# A nanobody against HPr, swap by swap

The surface this nanobody covers is part helix and part loop, with a mix of hydrophobic and charged side chains. It belongs to the phosphocarrier protein HPr from Clostridia. Every structure and binding outcome here comes from computed models of the complex, and none has been measured.

The target sequence: MVSKVVKVVNAEGLHMRPAGIVAKAAKDHPECEIMMKANGKDIKAKAVMQIMAAGIKKDTEVEIIVTGENEQAVLDEFVKMFEDGFGE

The starting nanobody: EVKLVESGGGLVQPGGSLRLSCAASGFVSRIQITAWYRQTPGKQRDLVADILSNGETDYGDSVKGRFTISRDNTKNTVYLQMNSLKPEDTAVYYCTAVTRVGPPQSGVEFSWGQGTQVTVSS

Computed backbone of the complex, before any changes:
Amino acid sequence: MVSKVVKVVNAEGLHMRPAGIVAKAAKDHPECEIMMKANGKDIKAKAVMQIMAAGIKKDTEVEIIVTGENEQAVLDEFVKMFEDGFGE
Amino acid sequence: EVKLVESGGGLVQPGGSLRLSCAASGFVSRIQITAWYRQTPGKQRDLVADILSNGETDYGDSVKGRFTISRDNTKNTVYLQMNSLKPEDTAVYYCTAVTRVGPPQSGVEFSWGQGTQVTVSS
Repeated sequence: MVSKVVKVVNAEGLHMRPAGIVAKAAKDHPECEIMMKANGKDIKAKAVMQIMAAGIKKDTEVEIIVTGENEQAVLDEFVKMFEDGFGE
Repeated sequence: EVKLVESGGGLVQPGGSLRLSCAASGFVSRIQITAWYRQTPGKQRDLVADILSNGETDYGDSVKGRFTISRDNTKNTVYLQMNSLKPEDTAVYYCTAVTRVGPPQSGVEFSWGQGTQVTVSS
């Protein structure tokens, strides 16, 4: 299990487009459990509906938690996506 | 406000097919995601499939390859085509929609239908 806290840089927060990118990326790693903690909620990264319900806004701190095979490399991938603002 | 009405449930034999419909009315232009969940007695609701406003779809592992979610924007209706049905697919199927509320960063609202029963039994 590895984790890192990232800050959302997107002006509209983790709205539908970046939320869908997170969920799709998480499903590309079936060997890992990928969880997020934000706004006092535990979120399955594979579940776009849970991400949207969390109301993740610009500057929200999100703890990304990865457990599984190659967990550090998977964590690094997600951290980079958040830091890059999902291309926005 | 968005109102969702499910239809198409019923009794079917193993290996059979059903098509569920979720008709949306009200402020449908604010819908960002429509999804199907299912619930068996004594268990949590499980994601079956979702479709985003941009057309991207996703499926729960147990239904991937057998179920197809689709949308008809002219009818404001989302469909779930269920093929190769198994007894394990027996559940109440719920439609839900995630809608944007207010200005950017204000969050979302969830709307749920009343559910439709699907029973797969010989």

Each round makes one or more swaps in the running best, which at first is the starting nanobody. Swapped residues always belong to the binder, and CDR1, CDR2 and CDR3 are its three binding loops.

1. With leucine in place of Ile33 in CDR1 and arginine in place of Gln105 in CDR3, does the nanobody hold onto HPr as well as before? No, it is predicted to hold on less well. Neither this variant nor the start settles into a reliable position on the target, so contacts cannot explain the drop. Both swaps are set aside.

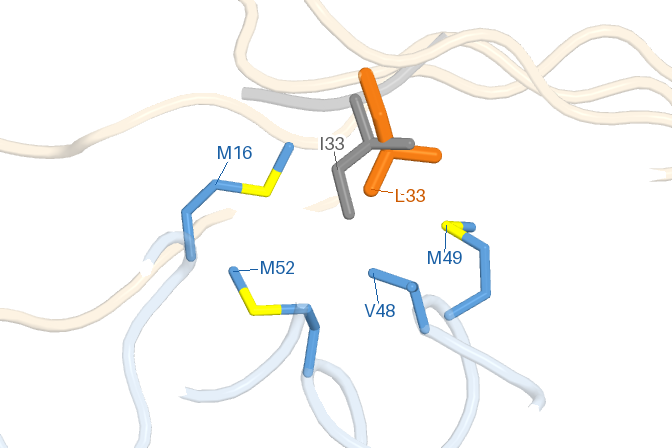
Leucine in place of Ile33 near the target's Met16, Val48, Met49 and Met52, with the old side chain gray, the new one orange and target residues blue. These views use one predicted model apiece and draw its polar contacts as dashes; the text follows the consensus of the predictions, so the two can differ.

2. Is there any binding benefit from phenylalanine in place of Leu52 in CDR2? None, it is a predicted liability. An aromatic ring is bulkier and stiffer than leucine, but the modelled complex is too uncertain to show whether that matters. The start remains the running best.

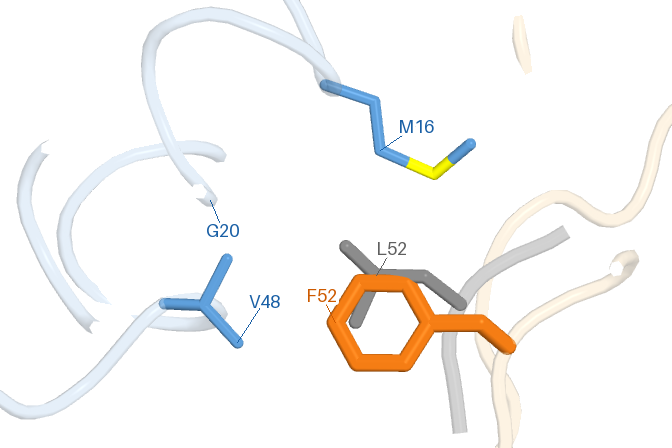
Phenylalanine in place of Leu52, with the target's Met16, Gly20 and Val48.

3. How does aspartate in place of Gln105 stack up against the running best? Roughly level in predicted binding. The CDR3 side chain becomes shorter and negatively charged, the binder's placement stays unresolved, and glutamine is kept.

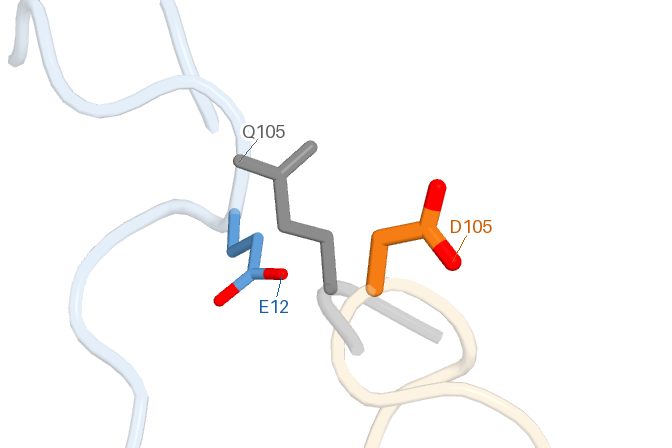
Aspartate in place of Gln105 near the target's Glu12, with the old binder laid onto the new pose.

4. Is binding preserved with methionine in place of Leu52? Preserved and improved, according to the prediction. The complex now takes a well-defined shape, with the binder's new methionine resting against the target's Met16 and Gly20. A flexible, unbranched chain may fit this spot better than either branched leucine or rigid phenylalanine. This variant becomes the running best.

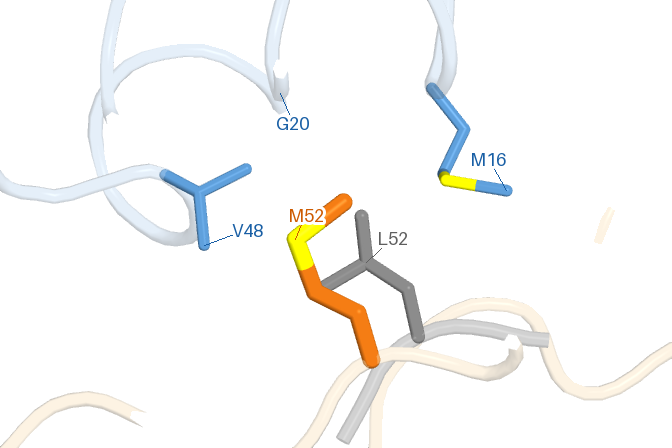
Methionine in place of Leu52, with the target's Met16, Gly20 and Val48.

5. Does tyrosine in place of Val98 in CDR3 weaken or strengthen the grip? It weakens the predicted grip sharply. Valine sits against the target's Met49 and Met52, both in a helix, and with tyrosine the binder can no longer be placed reliably. The large ring probably needs more room than this hydrophobic patch offers. Valine stays.

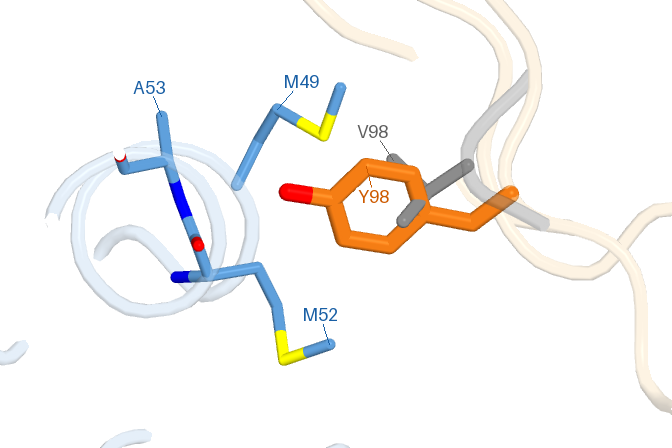
Tyrosine in place of Val98, with the target's Met49, Met52 and Ala53.

6. With glutamine in place of Thr57 in CDR2, does the binder hold on as well as before? Yes, about as well in the model. Threonine has no consistent contact with HPr, and the longer glutamine only grazes the target's Lys27. The position seems to contribute little, and the swap is not carried forward.

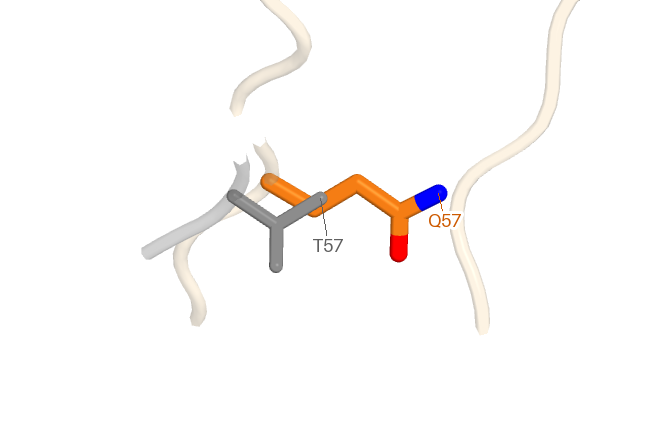
Glutamine in place of Thr57, with no target residue close enough to be drawn.

7. Does binding gain anything from glycine in place of Asp58 in CDR2? No, it is predicted to suffer. Aspartate lies against the target's Lys27 and forms a salt bridge with it, whereas glycine, with no side chain, hardly reaches it. The binder's Gln105 picks up contact with the target's Glu12, but apparently that does not repay the lost charge pair. Aspartate is kept.

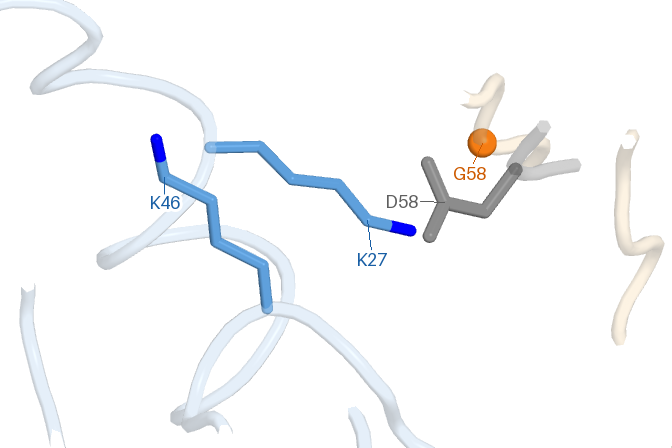
Glycine in place of Asp58, with the target's Lys27 and Lys46.

8. How does tyrosine in place of Phe110 in CDR3 compare with the running best? Far behind it in predicted binding. Phenylalanine leans on the target's Met49 and Ala53, while the tyrosine variant has no dependable docking position. The only addition is a hydroxyl, which may be too polar or take up too much room here. The swap is dropped.

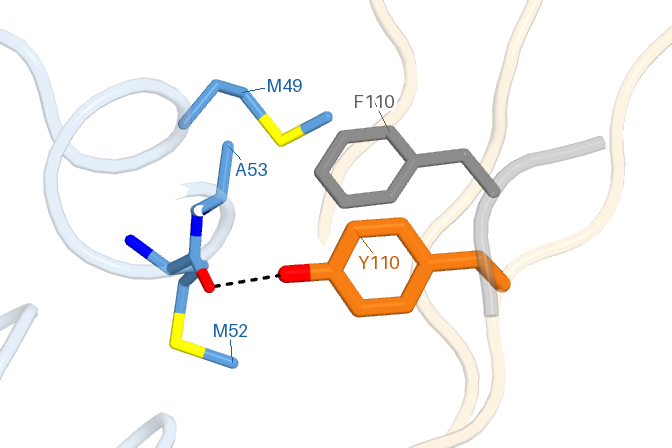
Tyrosine in place of Phe110, with the target's Met49, Met52 and Ala53.

9. Is binding preserved with threonine in place of Ile33 in CDR1 and arginine in place of Thr96 in CDR3? No, predicted binding is greatly reduced. Beforehand, Ile33 nestles against the target's Val48 and Met49, and Thr96 brushes that same methionine. Afterwards the arrangement is uncertain. Both swaps bring more polarity to a greasy surface, and arginine adds bulk, so either could be responsible. Neither is kept.

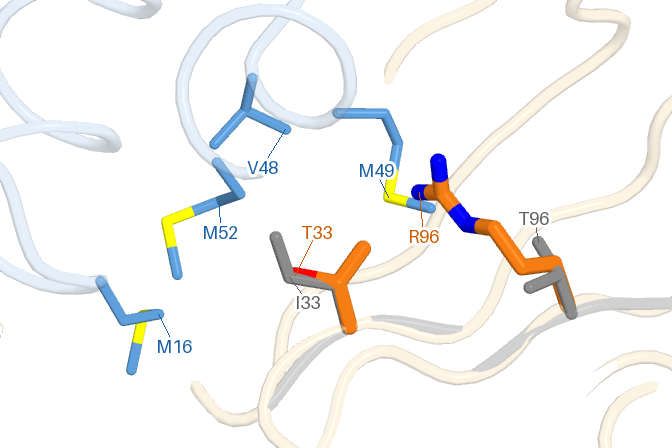
Threonine in place of Ile33 and arginine in place of Thr96, laid onto the earlier design's pose beside the target's Met16, Val48, Met49 and Met52.

10. Does aspartate in place of Gly107 in CDR3 loosen or tighten the grip? It tightens the predicted grip greatly. Glycine makes no lasting contact, while aspartate just reaches the target's Lys57. Nearby, the binder's Gln105 gains a backbone hydrogen bond to the target's Glu12 and settles against Glu12 and His15. Since the direct contact is light, the benefit may come from charge attraction together with a better-seated loop. This is the new running best.

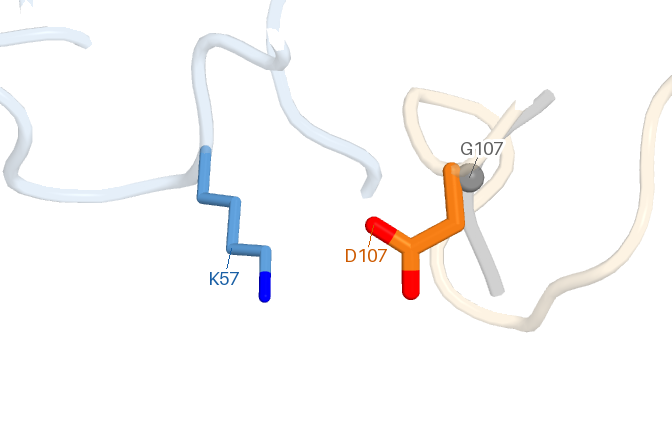
Aspartate in place of Gly107, with the target's Lys57.

11. With histidine in place of Pro104 and glutamine in place of Phe110, both in CDR3, does the binder hold on as well as before? Yes, and even better, the model predicts. Proline simply rests on the target's Glu12, whereas histidine hydrogen bonds to it. Glutamine only skims the target's Met49 and Ala53, where phenylalanine sat closely. Elsewhere, the binder's Gln32 and Ile33 gain contact with the target's Met52, and its framework Tyr37 meets Met49. In exchange, Gln32, Ile33 and Asp58 lose their packing against the target's Met16, Val48 and Lys27 respectively, though the Asp58 salt bridge survives. The new hydrogen bond and the repacking could both help, so neither swap gets sole credit. Both join the running best.

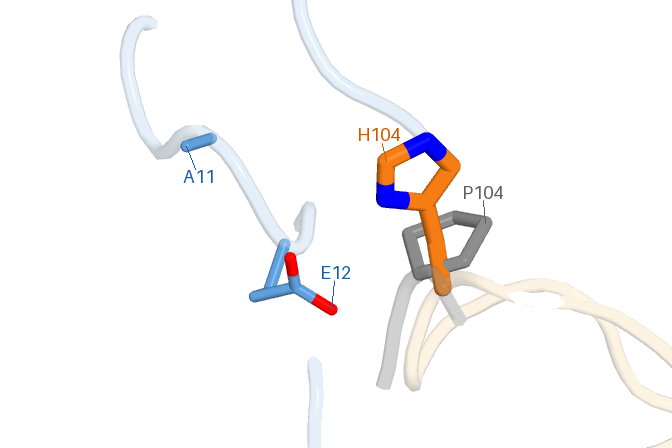
Histidine in place of Pro104, with the target's Ala11 and Glu12.

12. Any binding benefit from threonine in place of Ser106 and arginine in place of Asp107 in CDR3? None, the pair is a large predicted liability. In the running best, Ser106 hydrogen bonds to the backbone of the target's Glu12 through both its own backbone and its side chain. It also touches the target's Lys57, with which Asp107 now forms a salt bridge. Threonine keeps only a faint touch on Lys57, and arginine finds no steady partner. The binder's His104 and Gln105 also lose their hold on Glu12, although its Val108 gains contact with the target's Gly55. Reversing the charge beside a lysine could unseat the loop, as could threonine's extra methyl group. Both swaps are discarded.

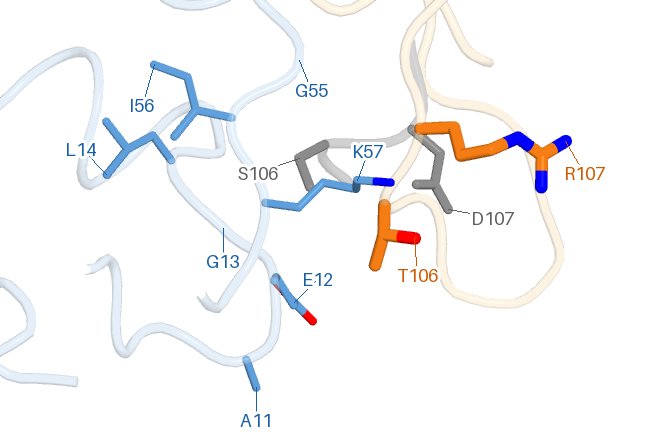
Threonine in place of Ser106 and arginine in place of Asp107, with target residues including Glu12, Gly55 and Lys57.

13. Where does a variant with arginine in place of Ala35 in CDR1 and isoleucine in place of Val108 in CDR3 stand against the running best? Far behind it in computed binding. Ala35 tucks against the target's Met49, and Val108 lightly touches the target's Met52, Ala53 and Gly55. With the swaps, the model gives no trustworthy placement. A long, charged arginine crowding Met49 is a plausible cause, but its effect cannot be separated from the isoleucine's. The running best is unchanged.

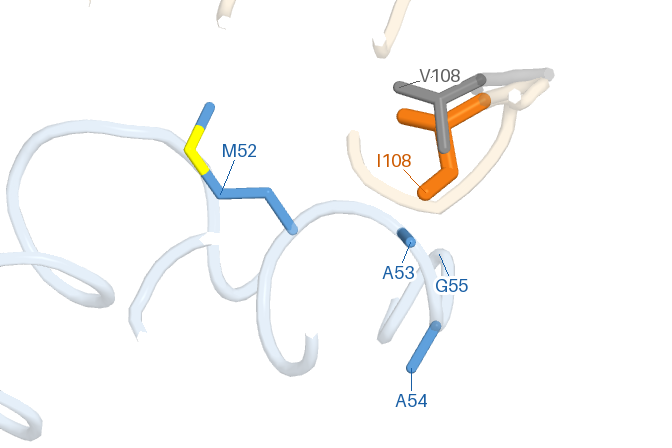
Isoleucine in place of Val108, laid onto the earlier design's pose beside the target's Met52, Ala53, Ala54 and Gly55.

14. Is binding maintained with alanine in place of Asp58 in CDR2 and leucine in place of Asp107 in CDR3? No, it is predicted to fall steeply. The salt bridges to the target's Lys27 and Lys57 both vanish: alanine scarcely meets Lys27, and leucine makes no stable contact. The binder's Ser106 also loses its backbone-to-backbone hydrogen bond with the target's Glu12. The result fits the idea that these lysines favor acidic partners, though it does not show each swap's share. Both aspartates stay.

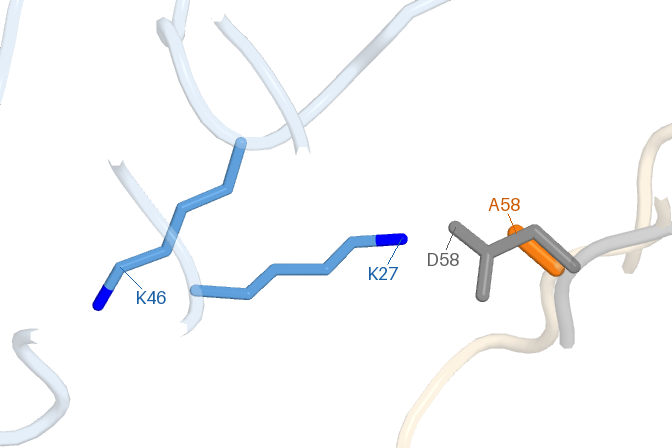
Alanine in place of Asp58, with the target's Lys27 and Lys46.

15. Does isoleucine in place of Thr96 in CDR3 weaken or strengthen the grip? It weakens the modelled grip. Both side chains sit against the target's Met49, and the binder's Gln110 even gains closer contact with the target's Ala53, so the contacts do not explain the loss. Threonine is retained.

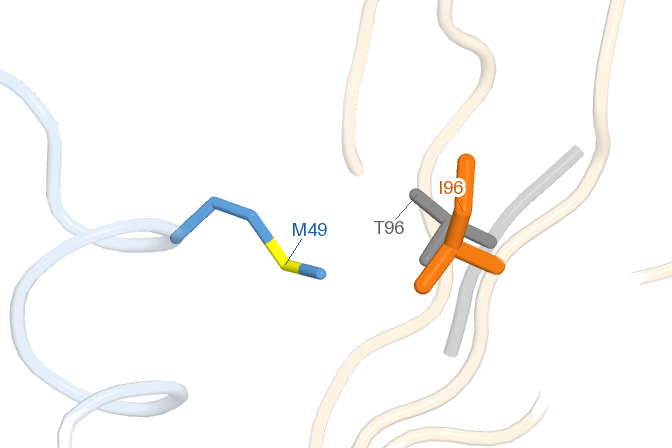
Isoleucine in place of Thr96, with the target's Met49.

16. With tyrosine in place of Val98, this time in the current running best, does the binder hold on as well as before? No, it is predicted to hold on far less well. Valine contacts the target's Met49 and Ala53, and tyrosine adds the target's Met52, while the binder's Ile33 regains the target's Val48. But the binder's Tyr37 and Thr96 come away from Met49, and His104 loses its hydrogen bond to the target's Glu12. The ring seems to make its own contacts at the expense of others. Valine stays.

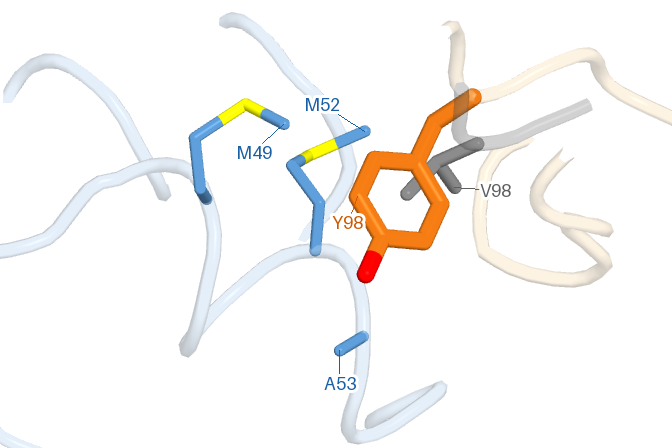
Tyrosine in place of Val98, beside the target's Met49, Met52 and Ala53.

The best design overall is the one from round 11, which ranks far above the start in predicted binding and has a confidently modelled interface. It carries methionine in place of Leu52, histidine in place of Pro104, aspartate in place of Gly107 and glutamine in place of Phe110.

Its sequence: EVKLVESGGGLVQPGGSLRLSCAASGFVSRIQITAWYRQTPGKQRDLVADIMSNGETDYGDSVKGRFTISRDNTKNTVYLQMNSLKPEDTAVYYCTAVTRVGPHQSDVEQSWGQGTQVTVSS

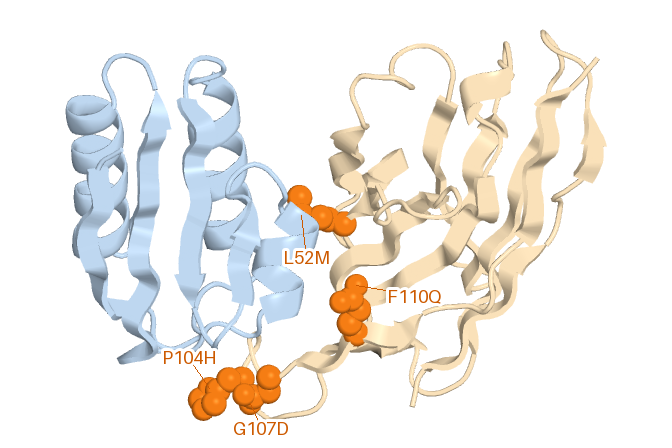
The whole final complex, with the target pale blue, the binder pale orange and the side chains that differ from the start as orange spheres.

So what does HPr want from a binder? The predictions favor a close, largely hydrophobic fit over the target's helical Met49, Met52 and Ala53, supplied by the binder's Gln32, Ile33, Ala35, Tyr37, Thr96 and Val98. Valine is preferred to tyrosine at 98, and threonine to isoleucine at 96. Alongside, the target's Met16 is covered by the binder's Asn54 and position 52, where flexible methionine does better than leucine or phenylalanine.

Around that core, the predictions favor matched polar partners. Aspartates at binder positions 58 and 107 pair with the target's Lys27 and Lys57, while the binder's His104, Gln105 and Ser106 hydrogen bond to the target's loop at Glu12. The models argue against removing or reversing those negative charges, and against tyrosine at 98 or 110. Arginine at 35 or 96, facing the target's Met49, also looks worth avoiding, although that evidence comes only from paired swaps.